# Editing a minibinder against a Blattabacterium protein

The target is a nucleotide modification associated domain-containing protein from Blattabacterium: MNFSSIDSILEKCKKLFLEKLRDYGLSWKFFHNYSIIDQILIKLIRIKNIQSKGSQKIKEEKIEDTYIDIINYLIIILIKIDISFTLQSHDVSHHDVILIYNEKLKKIKMNTDCMDKTLNKFSINSILENILLLKMNQKKFFLKELEKFCFQTLIEIIFILKRNF

The starting binder has 87 residues: MLTEEQILARGDANFLVGIAIVAYQMGIDLASMSKEEQKEVIKKAYKEVGKDKGYTKEELKAMLKLLFDDDTDEEIDELADAALEVR

Backbone model:
Amino acid sequence: MNFSSIDSILEKCKKLFLEKLRDYGLSWKFFHNYSIIDQILIKLIRIKNIQSKGSQKIKEEKIEDTYIDIINYLIIILIKIDISFTLQSHDVSHHDVILIYNEKLKKIKMNTDCMDKTLNKFSINSILENILLLKMNQKKFFLKELEKFCFQTLIEIIFILKRNF
Amino acid sequence: MLTEEQILARGDANFLVGIAIVAYQMGIDLASMSKEEQKEVIKKAYKEVGKDKGYTKEELKAMLKLLFDDDTDEEIDELADAALEVR
């Protein structure tokens, strides 16, 4: 049951990622990592606003889709970091990206299988605060530290999504 | 008519992030600000990170709508005017 629920989240993330890759290509390749962090921050603020002002009147599907977007943005940052470490030429194929994406999903799955099932401490408020602190202190964050931050945030978002949907 | 992706790609998110940072520093919940708190936070953020960008009112309204998407067009117009009044 819980295992199947996380799998369904990851399958939805992959479906949307592949659709956007087909429709828009690798447009994110040229964005700075912190520009993608800004997109995540804005989406989290919008989720919090919807939940605060009238979540009873807002379709849960809209909020769910926004969580899926955030997860995929975090995975995109992880992919960008991997590409930067390999010192590959500027030519990264769609096939290469899909392979890396699938490796990230596998790592996420392994991590979620090992975690304590009672994860009541994760909240949007704490994630927002941590992203704001990251933004205010970005000079102090090296690429490996950003990688760890994004992976942890990704896991927290997945468990919040599973808990609420 | 700027899309969310176009706004973020242009680096215009600095103003929006500035609003969130200012609210955090003031101890104000961005999701439940009064109208007066919204104006105060937006004015401060605009002074610090937005003023030098030379945004048109239409650009400001598009960015503010991303954060305050449930606000009416009249409310967004009022917030954009508040930002533009900053000296």
């Amino acid at each position: 049951m819980n295992f199947s629920s996380i799998d369904s989240i990851l399958e939805k993330c992959k479906k949307l990622f592949l659709e956007k890759l087909r429709d828009y290509g690798l447009s994110w390749k040229f964005f700075h990592n912190y520009s993608i962090i800004d997109q995540i921050l804005i989406k989290l603020i919008r989720i919090k606003n919807i939940q605060s002002k009238g979540s009873q009147k807002i379709k849960e599907e809209k909020i769910e889709d926004t969580y899926i977007d955030i997860i995929n943005y975090l995975i995109i940052i992880l992919i960008k970091i991997d590409i930067s470490f390999t010192l590959q030429s500027h030519d990264v194929s769609h096939h290469d990206v899909i392979l890396i994406y699938n490796e990230k999903l596998k790592k996420i799955k392994m991590n979620t299988d090992c975690m304590d099932k009672t994860l009541n401490k994760f909240s949007i408020n704490s994630i927002l605060e941590n992203i704001l602190l990251l933004k205010m202190n970005q000079k102090k964050f090296f690429l490996k530290e950003l990688e760890k931050f994004c992976f942890q945030t990704l896991i927290e978002i997945i468990f919040i999504l599973k808990r609420n949907f | 008519m700027l899309t969310e992706e176009q706004i973020l790609a242009r680096g215009d998110a600095n103003f929006l992030v500035g609003i969130a940072i200012v609210a955090y520093q003031m101890g104000i919940d961005l999701a439940s600000m009064s109208k007066e708190e919204q104006k105060e936070v937006i004015k401060k953020a605009y002074k610090e990170v937005g003023k030098d960008k030379g945004y048109t009112k239409e650009e400001l309204k598009a960015m503010l709508k991303l954060l305050f998407d449930d606000d009416t067009d009249e409310e967004i117009d009022e917030l954009a005017d508040a930002a533009l009044e900053v000296r």

The site is mostly helical. It offers greasy side chains (L41, I42, I45, L132, M136) alongside charged ones (D38, K43, R46, K48, K53, E129). All structures and binding outcomes here are computed, not measured. Edits always refer to the binder.

## V17F/A31T

If V17F/A31T is made, does binding suffer?

Prediction: Yes, badly.

No reliable bound structure emerges. Binder V17, in helix 2, originally rests against target D38 and L41, and loop residue A31 against target K48 and N49. Both replacements are bulkier, so either may crowd the interface.

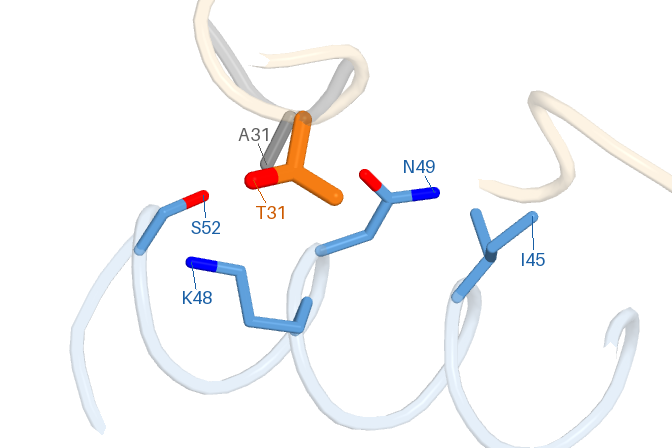
A31T near target I45, K48, N49 and S52, with the old side chain gray, the new one orange and target residues blue. In every panel, a dashed line is a polar contact in that particular model; the text counts only contacts that most of the models share.

## L8M/I28K

Is binding better after L8M/I28K, or not?

Prediction: Much better.

In helix 1, binder L8 touches target Q39, while M8 also reaches target I42. Methionine's long, flexible chain plausibly suits that greasy surface. Loop position 28 makes no lasting contact either way, and binder E75 gains a salt bridge to target K53. Neither edit can claim sole credit, and both carry forward.

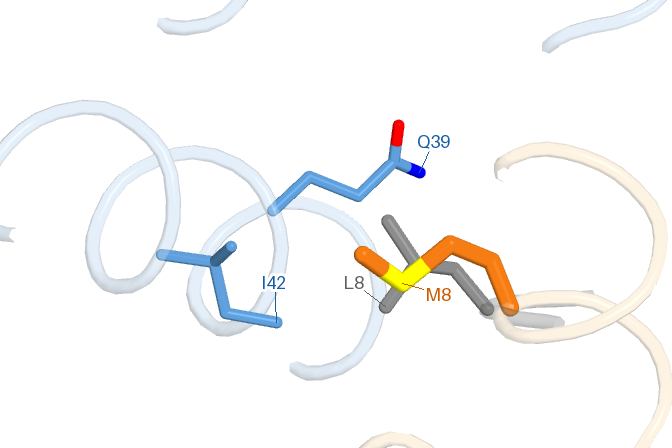
L8M beside target Q39 and I42.

## A31G/D69F

How does A31G/D69F look for binding?

Prediction: Poor; binding deteriorates.

Without its methyl group, binder position 31 only grazes target K48 and N49. In the loop after helix 4, F69 lies against target R46, I50 and K62 but cannot form aspartate's salt bridge to K62. Binder D70 also loses its bridge to target K59. Greasy contact may be a poor trade for charge pairing here.

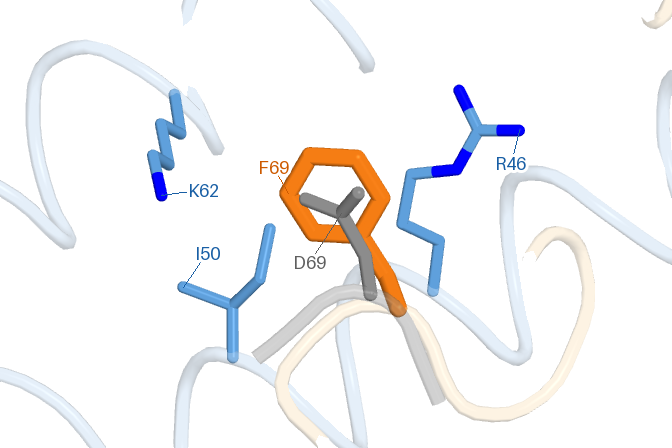
D69F among target R46, I50 and K62.

## L66M/F68S

Does L66M/F68S help or hurt binding?

Prediction: It hurts considerably.

Binder position 66, in helix 4, exchanges a backbone hydrogen bond to target R46 for contact with target I42. The small S68 hardly reaches target N49, which the loop's phenylalanine covers. Binder E4 also loses its salt bridge to R46, suggesting a wider shift.

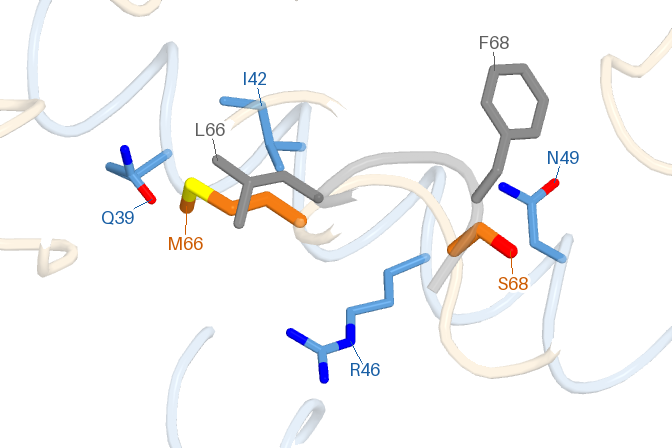
L66M/F68S with target Q39, I42, R46 and N49.

## V17K/L67D

Could V17K/L67D boost binding?

Prediction: No, it likely weakens it sharply.

The model finds no convincing pose. Lysine might seem a partner for target D38, but binder V17 also touches target L41, and L67 in helix 4 covers target I42 and I45. Burying charges against these hydrocarbon surfaces is probably costly.

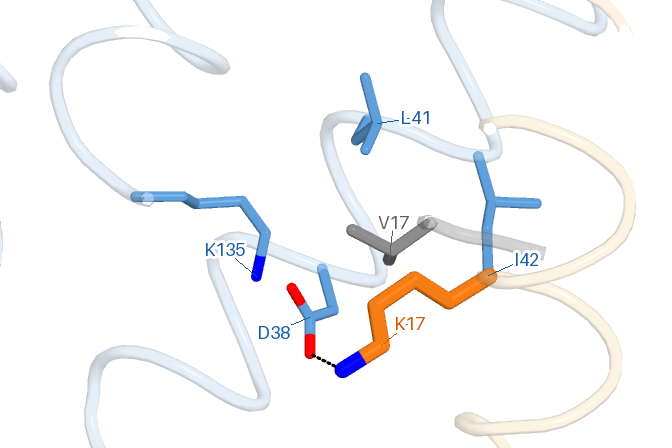
V17K near target D38, L41, I42 and K135.

## E4Q/D69M

Which way does E4Q/D69M shift affinity?

Prediction: Steeply downward.

Binder E4, in helix 1, forms salt bridges with target K43 and R46. Neutral Q4 instead hydrogen-bonds to target Q39 and K43. M69 touches target R46 and I50 but gives up the bridge to target K62. Removing two acids likely weakens attraction to this positive surface.

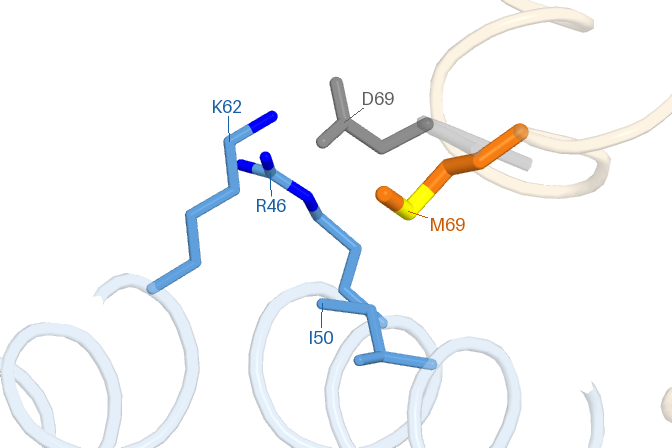
D69M among target R46, I50 and K62.

## E4D/A20E

Does binding suffer with E4D/A20E?

Prediction: Yes, severely.

The shorter binder D4 keeps target K43, loses R46 and approaches the target's D69, a like charge. In helix 2, binder A20 only brushes target L41, I45 and L132. E20 gains a salt bridge to target K48 but presses on I45 and L132, probably an awkward setting for an acid.

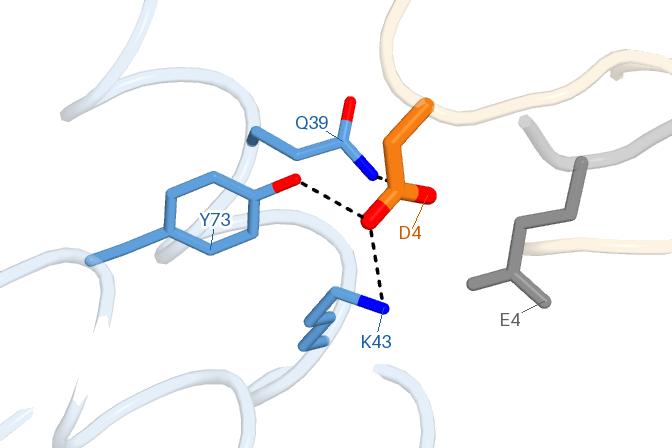
E4D with target Q39, K43 and Y73, the old binder overlaid on the new pose.

## V17M/L66W

Does V17M/L66W leave binding better, or not?

Prediction: No, it's far worse.

No dependable complex forms. Binder V17's spot against target D38 and L41, and L66's beside target R46, both receive larger hydrophobic residues. Size may be the problem at either.

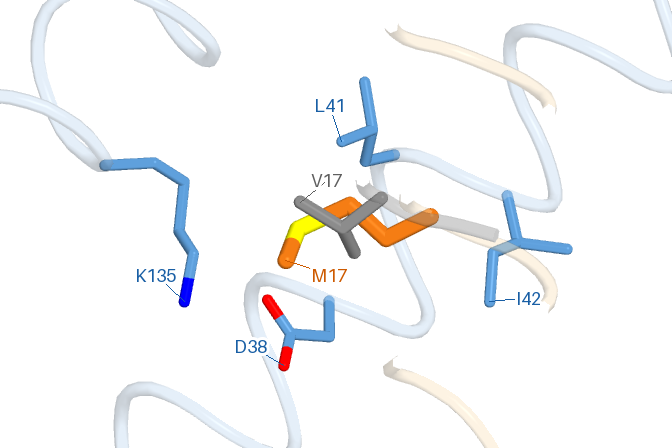
V17M near target D38, L41, I42 and K135.

## A31M/D71E

What is the binding outlook for A31M/D71E?

Prediction: Very poor.

Binder M31 keeps alanine's contact with target N49 but loses K48. Loop residue D71 pairs with target K53, whereas E71 finds no stable partner. The charge is unchanged, so side-chain length may matter.

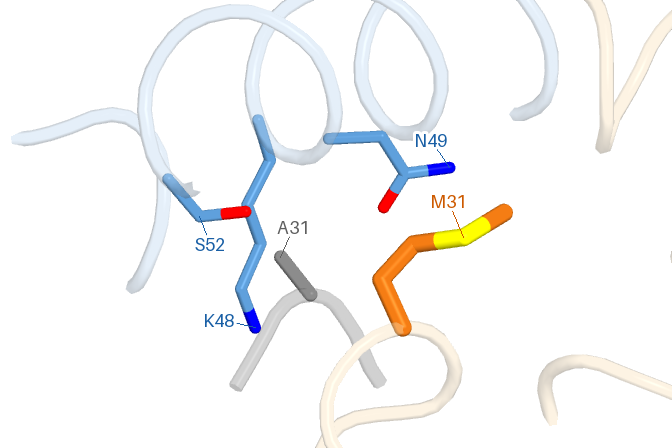
A31M beside target K48, N49 and S52.

## N14P/I76L

Does N14P/I76L hurt or help binding?

Prediction: It helps.

Binder N14, in helix 2, skims target D38, and P14 has no persistent contact. Position 76, in helix 5, has none before or after. Binder E4 trades target R46 for Y73, and M8 loses target I42. These contacts don't explain the gain, which might come from the binder's own shape. Both edits join the best design so far.

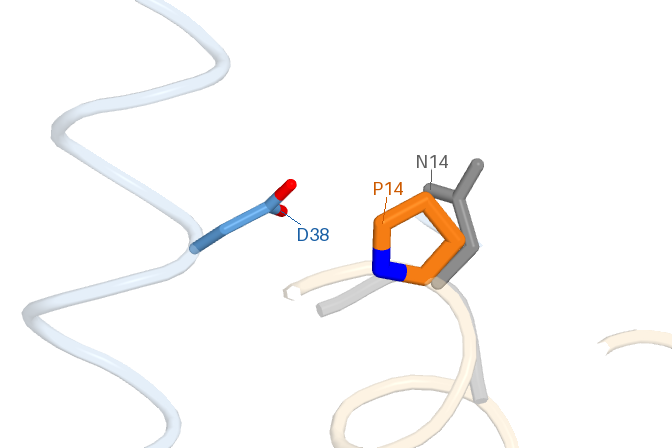
N14P near target D38.

## A13G/L67I

Might A13G/L67I strengthen binding?

Prediction: No, it likely reduces binding.

Binder A13, in helix 2, rests on target D38, which glycine scarcely touches. I67 keeps leucine's contact with target I45 and its backbone hydrogen bond to N49, but loses I42. Branching closer to the backbone may spoil the fit.

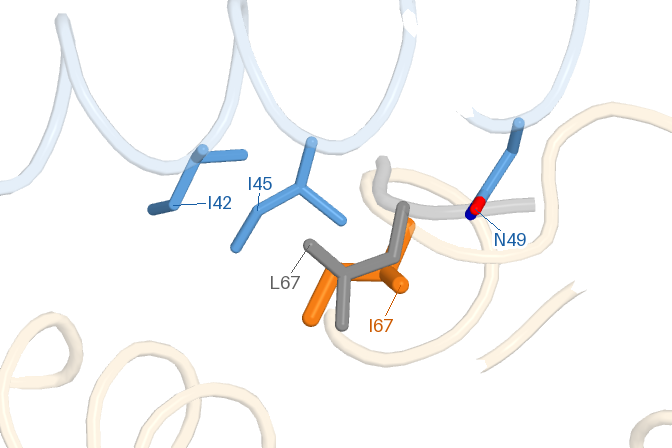
L67I beside target I42, I45 and N49.

## A13G/Q25R

In which direction does A13G/Q25R move affinity?

Prediction: Upward.

Binder G13 lets go of target D38, while position 25 in helix 2 only grazes target M136 with either side chain. Elsewhere, binder E4 regains target R46, M8 regains I42 and D70 meets I50, perhaps through better seating. Since A13G appears in both variants, L67I looks the likelier cause of the previous drop. A13G/Q25R carries forward.

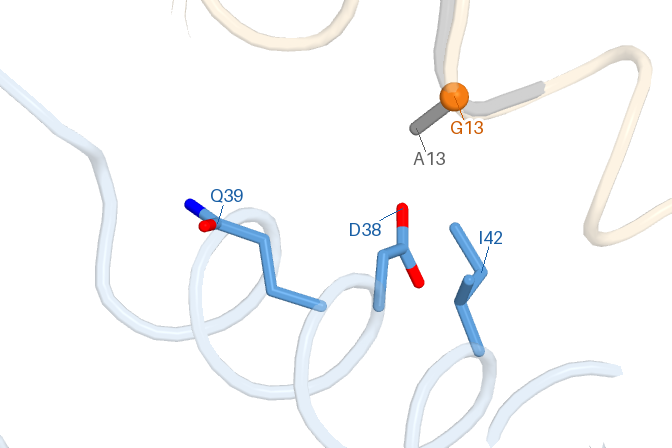
A13G near target D38, Q39 and I42.

## V17Y/F68H

With V17Y/F68H, would binding suffer?

Prediction: Yes, greatly.

No credible pose remains. Tyrosine adds a large ring where binder V17 meets target D38 and L41, and histidine replaces the phenylalanine on target N49. Every larger residue tried at 17 loses the pose, suggesting a tight space, though each comes with a second edit.

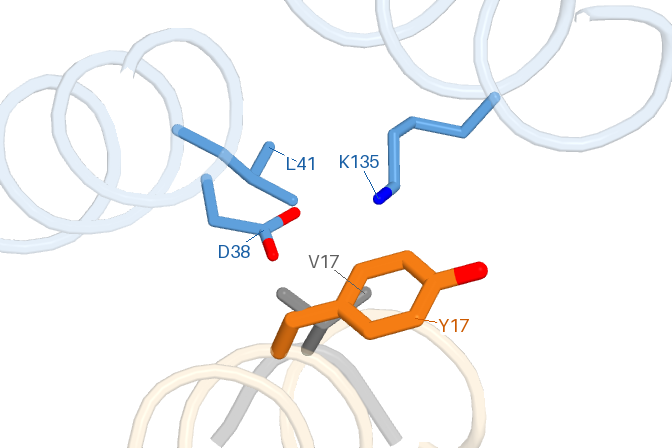
V17Y near target D38, L41 and K135.

## M8R/R25H

Is binding any better after M8R/R25H?

Prediction: No, much worse.

Binder R8 leaves methionine's place on target Q39 and I42 for target F31. Like arginine, H25 just brushes target M136. Binder E4 and L66 both lose their bonds to target R46. A positive charge may sit poorly in M8's partly greasy spot.

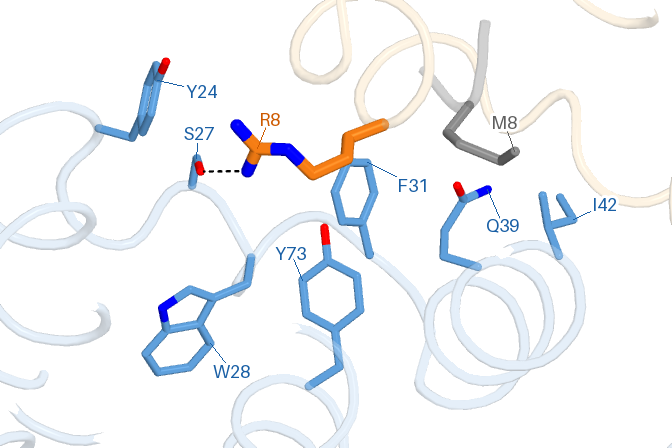
M8R with target F31, Q39, I42 and neighboring residues.

## L30F/D69L

How does binding fare with L30F/D69L?

Prediction: It deteriorates markedly.

Binder loop residue L30 lightly touches target I45 and N49, but F30 holds no contact. L69 still touches target K62, yet loses the salt bridge and aspartate's contacts with R46 and I50. All three hydrophobic replacements at 69 accompany declines, suggesting that the acid matters.

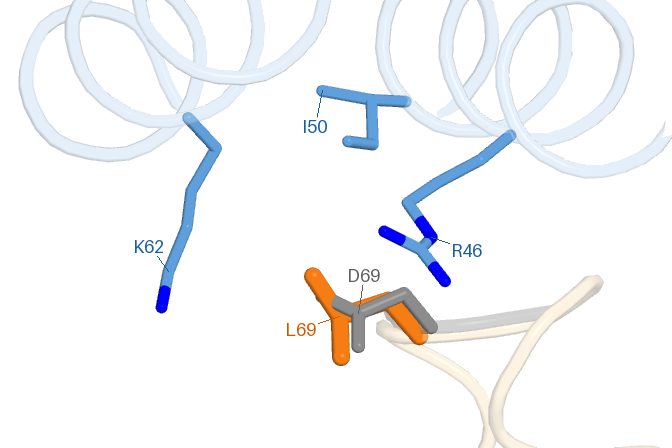
D69L among target R46, I50 and K62.

## What this target wants

The best design overall combines L8M/I28K, N14P/I76L and A13G/Q25R. It has a confidently modelled interface and is predicted to bind far better than the start: MLTEEQIMARGDGPFLVGIAIVAYRMGKDLASMSKEEQKEVIKKAYKEVGKDKGYTKEELKAMLKLLFDDDTDEELDELADAALEVR

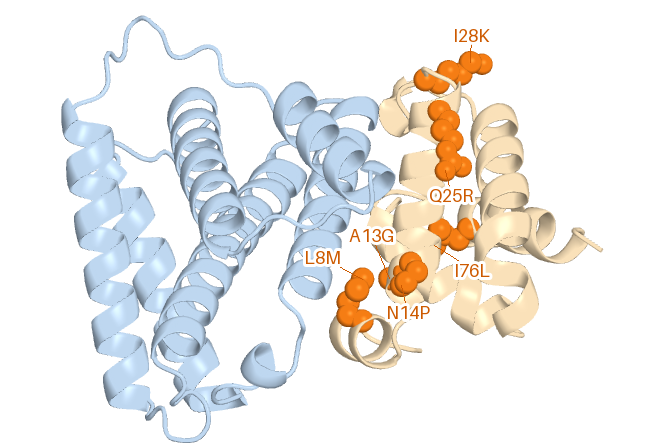
The final complex, with the target pale blue, the binder pale orange and side chains that differ from the start as orange spheres.

The predictions favor a snug hydrophobic center. Binder M8, L16 and L67 cover target I42, V17 meets L41, and L67 also covers I45. Binder A31 and F68 rest on target N49, while L66 and L67 supply backbone hydrogen bonds. Binder I21 and Y24, never edited, reach target M136, with Y24 also hydrogen-bonding to E129.

Around this center, the predictions favor acids facing the target's positive charges: binder E4 with K43 and R46, D29 with K48, D69 with K62, D70 with K59 and K62, and D71 and E75 with K53.

They disfavor enlarging binder V17, resizing A31, putting charges at 8, 17, 20 or 67, neutralizing E4 or D69, and changing the length of the acids at 4 and 71. Because the edits all come in pairs, each single-position preference remains an inference.